Q: The target is a SnoaL-like domain protein from Shimia: MLSSMTAFFAAWSETDAAKRADALESTMAETFSYCDPNAAESIGDLETLNSYIGLFIQYAPGATAAVVNCSATQGHHRVTVAFRMADGSEKLGQYFVELDAEGRVTRMVGFAGLGEPE

The starting binder is a nanobody: QVQLQESGGGLVQAGDSLRLSCAASGRISVPFNMGWFRQAPGKEREFVAASGSRTYYADSVKGRFTISRNNAKNTVYLQMNSLKPEDTAVYYCVALFQPPFFDSFTEARADYWGQGTQVTVSS

Predicted structure:
Amino acid sequence: MLSSMTAFFAAWSETDAAKRADALESTMAETFSYCDPNAAESIGDLETLNSYIGLFIQYAPGATAAVVNCSATQGHHRVTVAFRMADGSEKLGQYFVELDAEGRVTRMVGFAGLGEPE
Amino acid sequence: QVQLQESGGGLVQAGDSLRLSCAASGRISVPFNMGWFRQAPGKEREFVAASGSRTYYADSVKGRFTISRNNAKNTVYLQMNSLKPEDTAVYYCVALFQPPFFDSFTEARADYWGQGTQVTVSS
């Protein structure tokens, strides 16, 4: 399991904005890009990322984000994530993840669902 | 904080077109989806359209309304064609948040609202 991914998704339930900022700073590379299907633009700075995660925590108090699977091909990672609401409902998706040599995140691209064949 | 300013409302006749604009200003640190809600007299506010990574429309306006966005100007537009008296409402520009993997806009939260612009469609 990638320790950077465990740390990143633990931030999605950290209500203390300063603690969350510290965790993101140690997890993200100096230059990074994050996107998902519901962010209007990609996010490339820690202040914006911290604020975006803060909106999730406000939207869904008590929710968590959990890594439920991870696989790699030659250092490129697919990370399956469950966003679990306090009421027990769950939203699944997958992130493509790139890391630098120190294991910090340089790129995350989120995709809703598991990509099931039609 | 985000400030939203609508313009372009007015009185038109059924069948006419109208284009609404909404300029966003202030500290826009989060990439909100931008959209429109409306409220007819005596009714609750209802979703109309949103623009973000994808576009979304309420069923009642599909095919008649088009949302578009100019990111360089932080402006969202609503082109309203084939207007009906039932479209009469105050139209509000909104900044919307939706968690990463949610696929329904009915659960989106409107975090910032404009003051509204009146659209009146006479028969």
């Amino acid at each position: 399991m990638l320790s950077s991914m465990t740390a990143f998704f633990a931030a999605w339930s950290e209500t203390d904005a300063a603690k969350r900022a510290d965790a993101l700073e140690s997890t993200m590379a100096e230059t990074f890009s994050y996107c998902d299907p519901n962010a209007a633009e990609s996010i490339g700075d820690l202040e914006t990322l911290n604020s975006y995660i803060g909106l999730f925590i406000q939207y869904a108090p008590g929710a968590t984000a959990a890594v439920v699977n991870c696989s790699a091909t030659q250092g490129h990672h697919r990370v399956t994530v469950a966003f679990r609401m306090a009421d027990g409902s769950e939203k699944l998706g997958q992130y493509f993840v790139e890391l630098d040599a120190e294991g910090r995140v340089t790129r995350m691209v989120g995709f809703a669902g598991l990509g099931e064949p039609e | 904080q985000v400030q939203l300013q609508e313009s372009g409302g007015g009185l038109v006749q059924a069948g006419d077109s109208l284009r609404l604009s909404c300029a966003a200003s202030g500290r826009i640190s989060v990439p909100f989806n931008m959209g429109w809600f409306r409220q007819a007299p005596g009714k609750e506010r209802e979703f109309v359209a949103a623009s973000g990574s994808r576009t979304y429309y309420a069923d009642s306006v599909k095919g008649r309304f088009t949302i578009s966005r100019n990111n360089a100007k932080n402006t969202v537009y609503l082109q309203m064609n084939s207007l009906k008296p039932e479209d009469t409402a105050v139209y509000y520009c909104v900044a919307l948040f939706q968690p990463p993997f949610f696929d329904s806009f009915t659960e989106a939260r409107a975090d910032y609202w404009g003051q509204g612009t009146q659209v009146t469609v006479s028969s």

Where do they meet?

A: At the target's D36–I43 loop, a helix bearing Y52, L55, F56 and Y59, and strands including F83 and Y95. Numbering is sequential along each chain, and every edit is to the binder. All structures and binding outcomes here are predicted, not measured.

Q: Does N33P in CDR1 with Q98G in CDR3 outperform the starting design?

A: No, it is predicted to underperform. Proline cannot keep N33's hydrogen bond to the backbone of target N38, and glycine gives up most of Q98's contact with that residue. Either loss could be responsible.

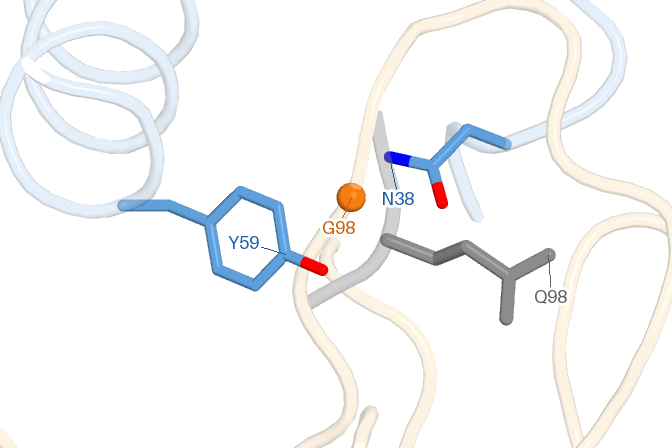
Q98G beside target N38 and Y59, with the old side chain gray, the new one orange and target residues blue. These views use one predicted model apiece and draw its polar contacts as dashes; some don't hold up in repeat predictions, and the text doesn't count them.

Q: Is V30T in CDR1 with R109K in CDR3 an improvement?

A: No, it is a large predicted step backward. V30 lies against target S51, Y52 and L55; threonine hydrogen-bonds to S51 but leaves Y52. Lysine meets target Y59 as arginine does. A hydroxyl may suit this oily patch poorly, though neither edit is isolated.

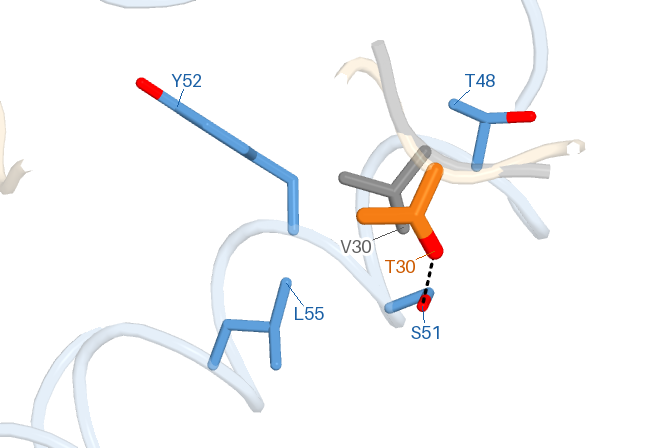
V30T beside target T48, S51, Y52 and L55.

Q: Does Q98V with P100A, both in CDR3, lose or gain affinity?

A: Predicted affinity falls sharply. Beforehand, Q98 touches target N38, and P100 nestles against target W12, D36 and F83. The variant cannot be placed reliably, so contacts cannot explain the drop.

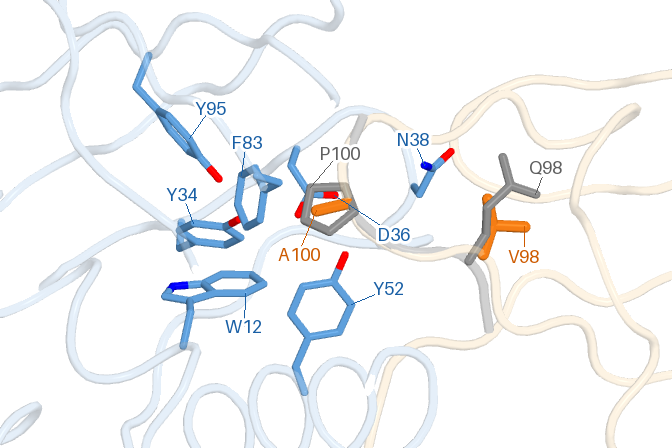
P100A and Q98V with target W12, D36, N38 and F83.

Q: Does F32P in CDR1 leave binding better or worse?

A: Worse, in the model. Phenylalanine rests on target L55, whereas proline only grazes target A40. Neighboring binder P31 also loses its backbone hydrogen bond to A40, suggesting that a second proline distorts the loop.

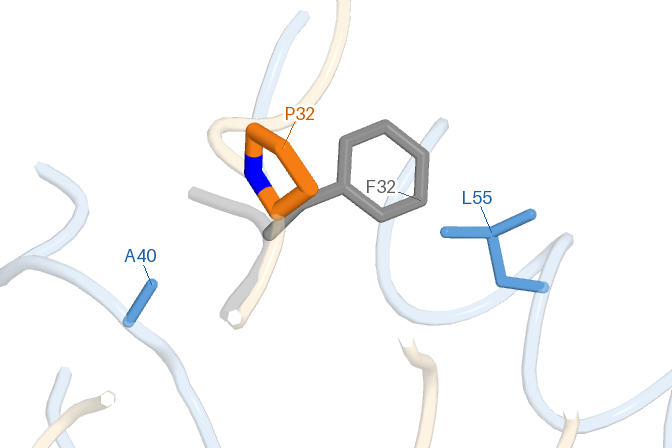
F32P beside target A40 and L55.

Q: Does P31L in CDR1 with Q98V cost any binding?

A: No, predicted binding improves, making this the running best. Position 31 leaves target A40, E41 and I43 for T48, Y52 and L55, a helical surface that plausibly suits leucine. Valine keeps Q98's contact with target N38. Credit cannot be divided, but Q98V's presence here points to P100A in the earlier drop.

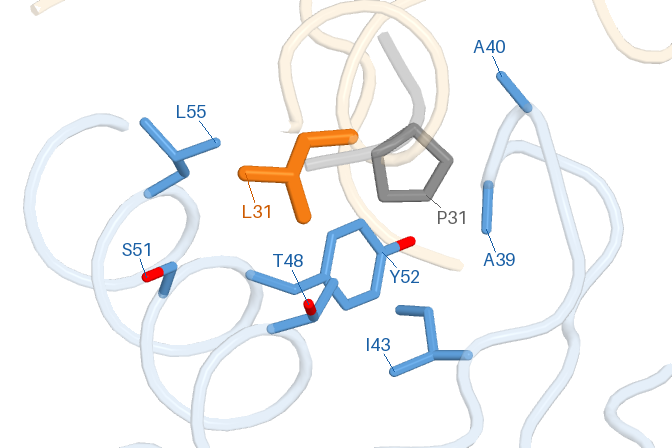
P31L with target A40, I43, T48, Y52 and L55.

Q: Does R54Q in CDR2 with D111V in CDR3 outperform that running best?

A: Yes, it is predicted to, and both edits carry forward. Position 54 goes from no stable contact to brushing target P37. D111 only skims target L55, while valine settles against target Y59. Trading a charge for a nonpolar group beside that ring may help.

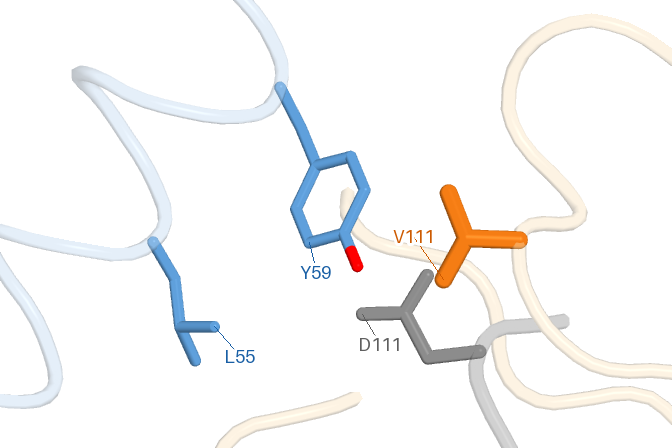
D111V beside target L55 and Y59.

Q: Is R27S in CDR1 with Y112F in CDR3 an improvement?

A: No, it is modelled as on par, and neither edit is kept. Serine loses R27's salt bridge to target E41, which suggests the bridge is dispensable. Either ring at binder position 112 hardly reaches target Y59.

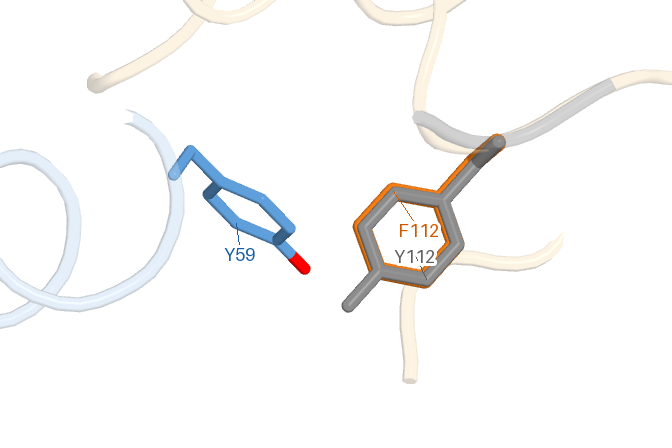
Y112F beside target Y59.

Q: Does F32A with N33K, both in CDR1, lose or gain affinity?

A: It loses predicted affinity. Alanine gives up F32's contact with target L55. Lysine bonds to the backbone of target P37 and lies against N38, but lacks the asparagine's hydrogen bond to N38.

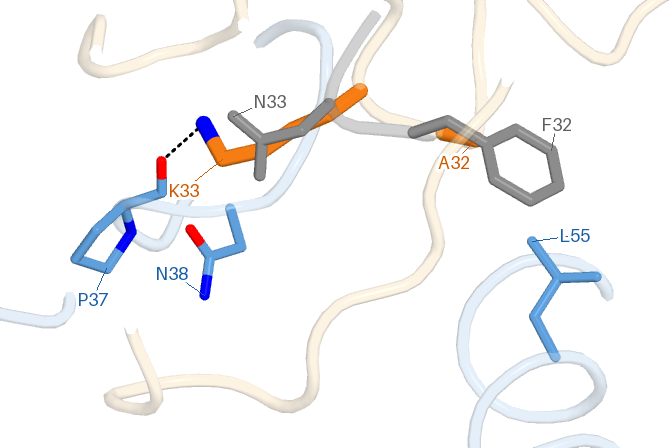
N33K and F32A with target P37, N38 and L55.

Q: Tell me whether S53G in CDR2 leaves binding better or worse.

A: Better, by prediction, so it joins the running best. Serine hydrogen-bonds to the backbone of target D36, P37 and A39. Glycine pairs backbone to backbone with P37 and A39, while binder Q54 and Y56 gain bonds to P37. Removing the side chain probably lets the loops fit more closely.

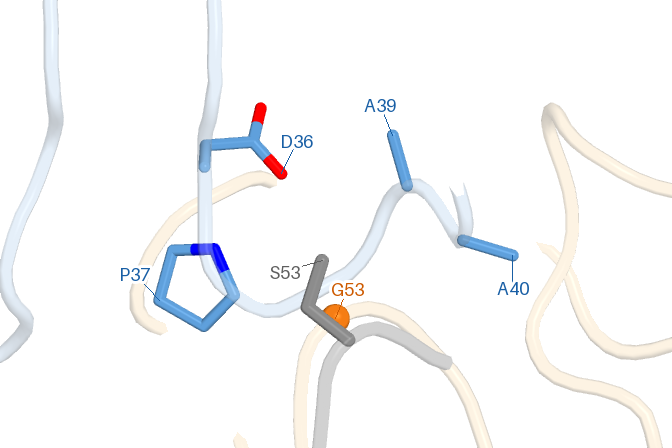
S53G beside target D36, P37, A39 and A40.

Q: Does F97I with V98I, both in CDR3, cost anything?

A: Yes, computed binding weakens. F97 spans target Y52, L55, F56 and Y59, while isoleucine reaches only L55 and Y59. I98 still touches target N38 but lacks V98's backbone hydrogen bond. The lost aromatic coverage may matter, as may that bond.

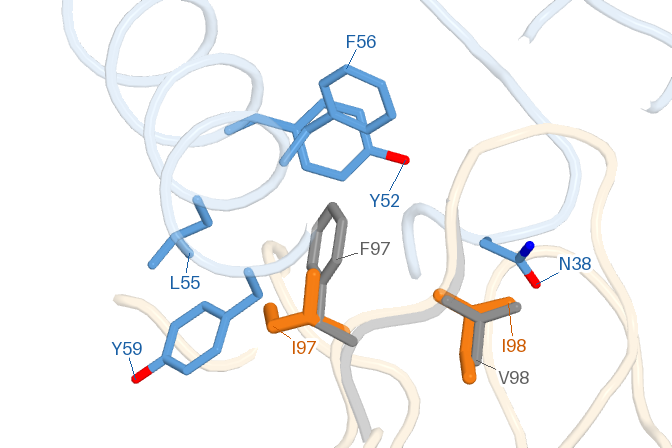
F97I and V98I with target N38, Y52, L55, F56 and Y59.

Q: Does G52D in CDR2 outperform the running best?

A: No, it is predicted to underperform by a wide margin. Glycine sits lightly against target P37, A39 and A40. Aspartate meets target N38, and binder V30 and N33 lose their hydrogen bonds to that loop. There seems to be little room for a side chain.

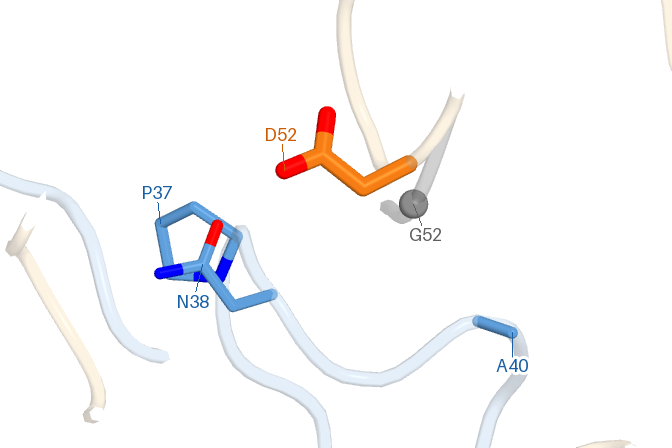
G52D beside target P37, N38 and A40.

Q: Is N33P with G53S an improvement?

A: No, the model shows a large step backward. Proline forfeits the hydrogen bond to target N38. Serine still bonds to target P37, but glycine's backbone pairing with P37 and A39 disappears, consistent with the earlier preference for glycine.

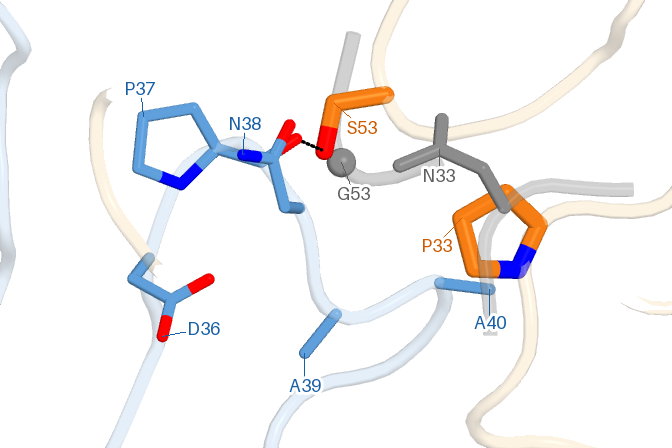
G53S and N33P with target D36 through A40.

Q: Does L31I lose or gain affinity?

A: It loses a great deal of predicted affinity. Leucine touches target I43, S51, Y52 and L55; isoleucine keeps only the last two. Binder V98 also loses its bond to target N38. Branching next to the backbone may fit poorly, despite similar size and hydrophobicity.

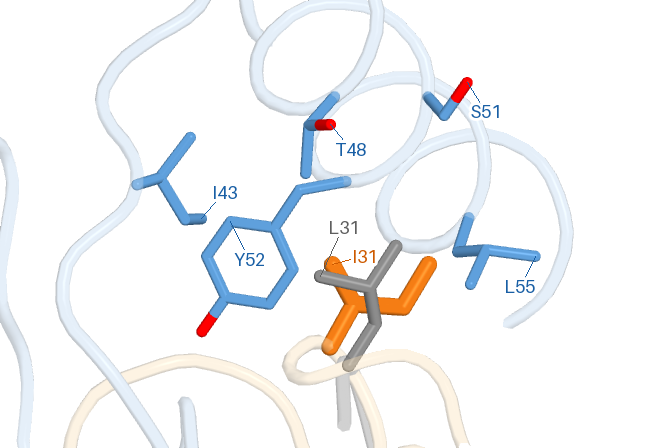
L31I with target I43, S51, Y52 and L55.

Q: Does L31F with P100I leave binding better or worse?

A: Worse, as modelled. Phenylalanine exchanges target I43 for T48, and binder F32 comes off target L55. Isoleucine keeps P100's contacts with target W12, D36 and F83 and adds a backbone bond to N38, but loses F56. Either larger side chain could disturb the fit.

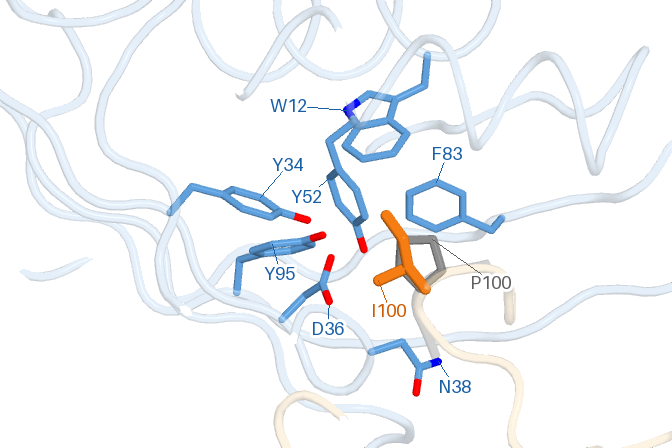
P100I with target W12, D36, N38 and F83.

Q: Does N33P with S104D in CDR3 cost any binding?

A: Yes, predicted binding declines. Proline touches target N38 without the hydrogen bond. Neither serine nor aspartate at binder position 104 engages the target consistently, so N33P is the likelier cause.

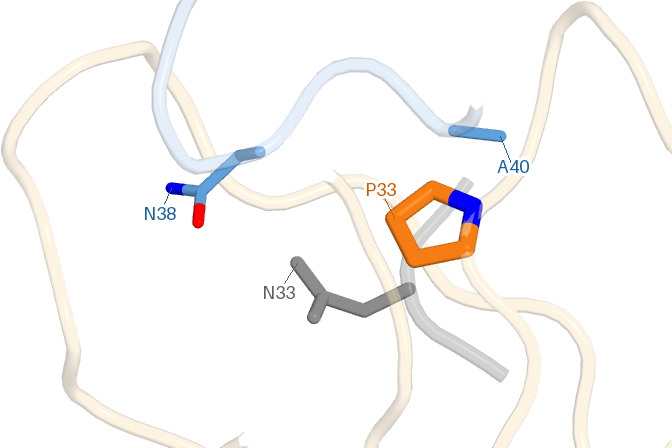
N33P beside target N38 and A40.

Q: Does G52I with Y56L, both in CDR2, outperform the running best?

A: No, it falls far short in the prediction. Isoleucine trades glycine's light contacts for a glancing one with target N38, and binder V30 again loses its bond to target A40, perhaps through crowding. Leucine also drops Y56's hydrogen bonds to target P37 and N38.

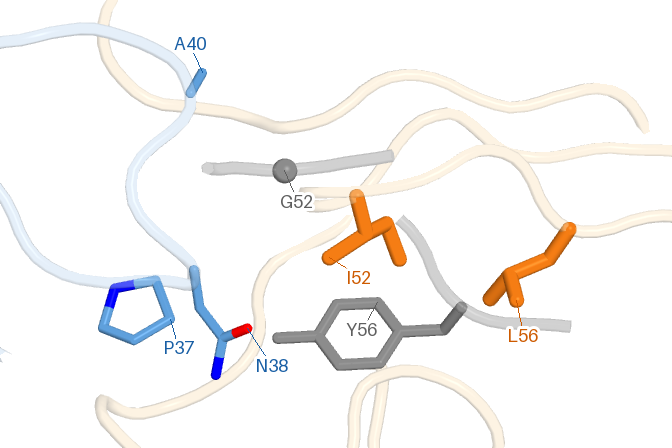
G52I and Y56L with target P37, N38 and A40.

Q: Is F102L in CDR3 an improvement?

A: No, computed binding is on par, and F102 stays. Leucine loses target F83, S89 and E90, but retains M85, K91 and the backbone bond to N38, which apparently suffice.

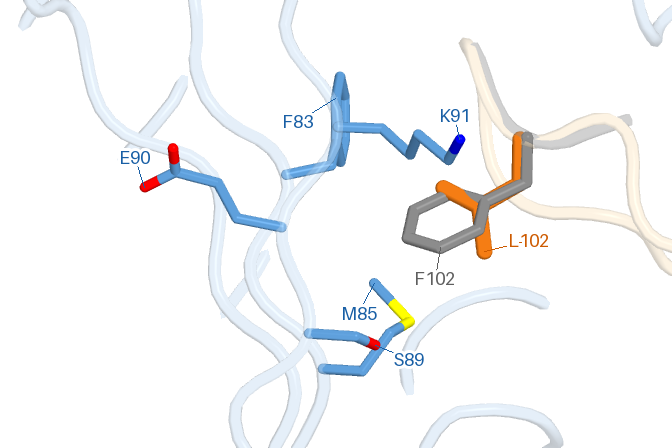
F102L with target F83, M85, S89, E90 and K91.

Q: Does N33I lose or gain affinity?

A: It loses predicted affinity. Isoleucine touches target N38, but its side chain cannot hydrogen-bond, and binder V30 loses its bond to target A40. This single edit supports the inference that asparagine's amide matters here.

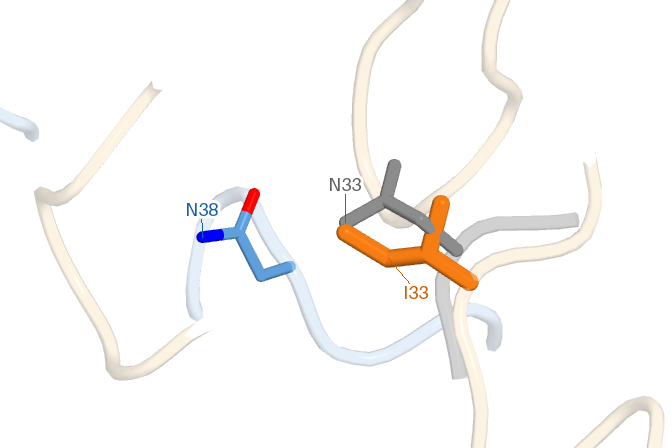
N33I beside target N38.

Q: Which design is best overall?

A: The one carrying P31L, S53G, R54Q, Q98V and D111V. Its interface is confidently modelled, and it is predicted to bind far better than the start: QVQLQESGGGLVQAGDSLRLSCAASGRISVLFNMGWFRQAPGKEREFVAASGGQTYYADSVKGRFTISRNNAKNTVYLQMNSLKPEDTAVYYCVALFVPPFFDSFTEARAVYWGQGTQVTVSS

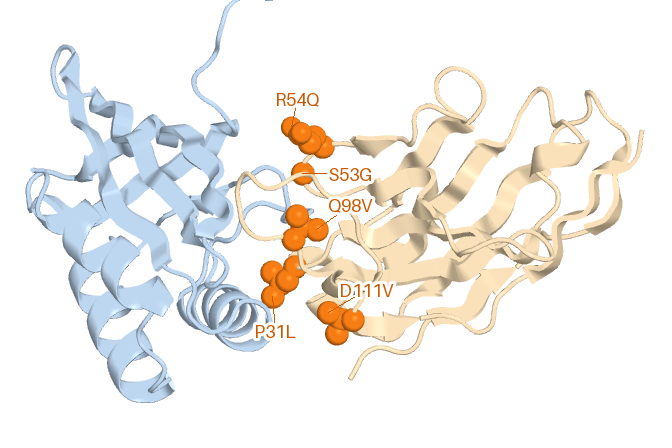
The final complex, with the target pale blue, the binder pale orange and side chains that differ from the start as orange spheres.

Q: What does this target want from a binder?

A: The predictions favor well-fitted nonpolar side chains on the target's helix: leucine at binder position 31, phenylalanine at 32 and 97, and possibly valine at 111. Toward the strands, they favor keeping binder P100 and accept phenylalanine or leucine at 102. Binder F101 makes broad contact there, though no edit tests it.

Along the target's P37–A40 loop, they favor close approach and hydrogen bonding, through binder G52, G53, N33 and probably Y56. They argue against side chains at 52 or 53, isoleucine at 31, proline at 32, and replacements at 33 that give up the bond to target N38.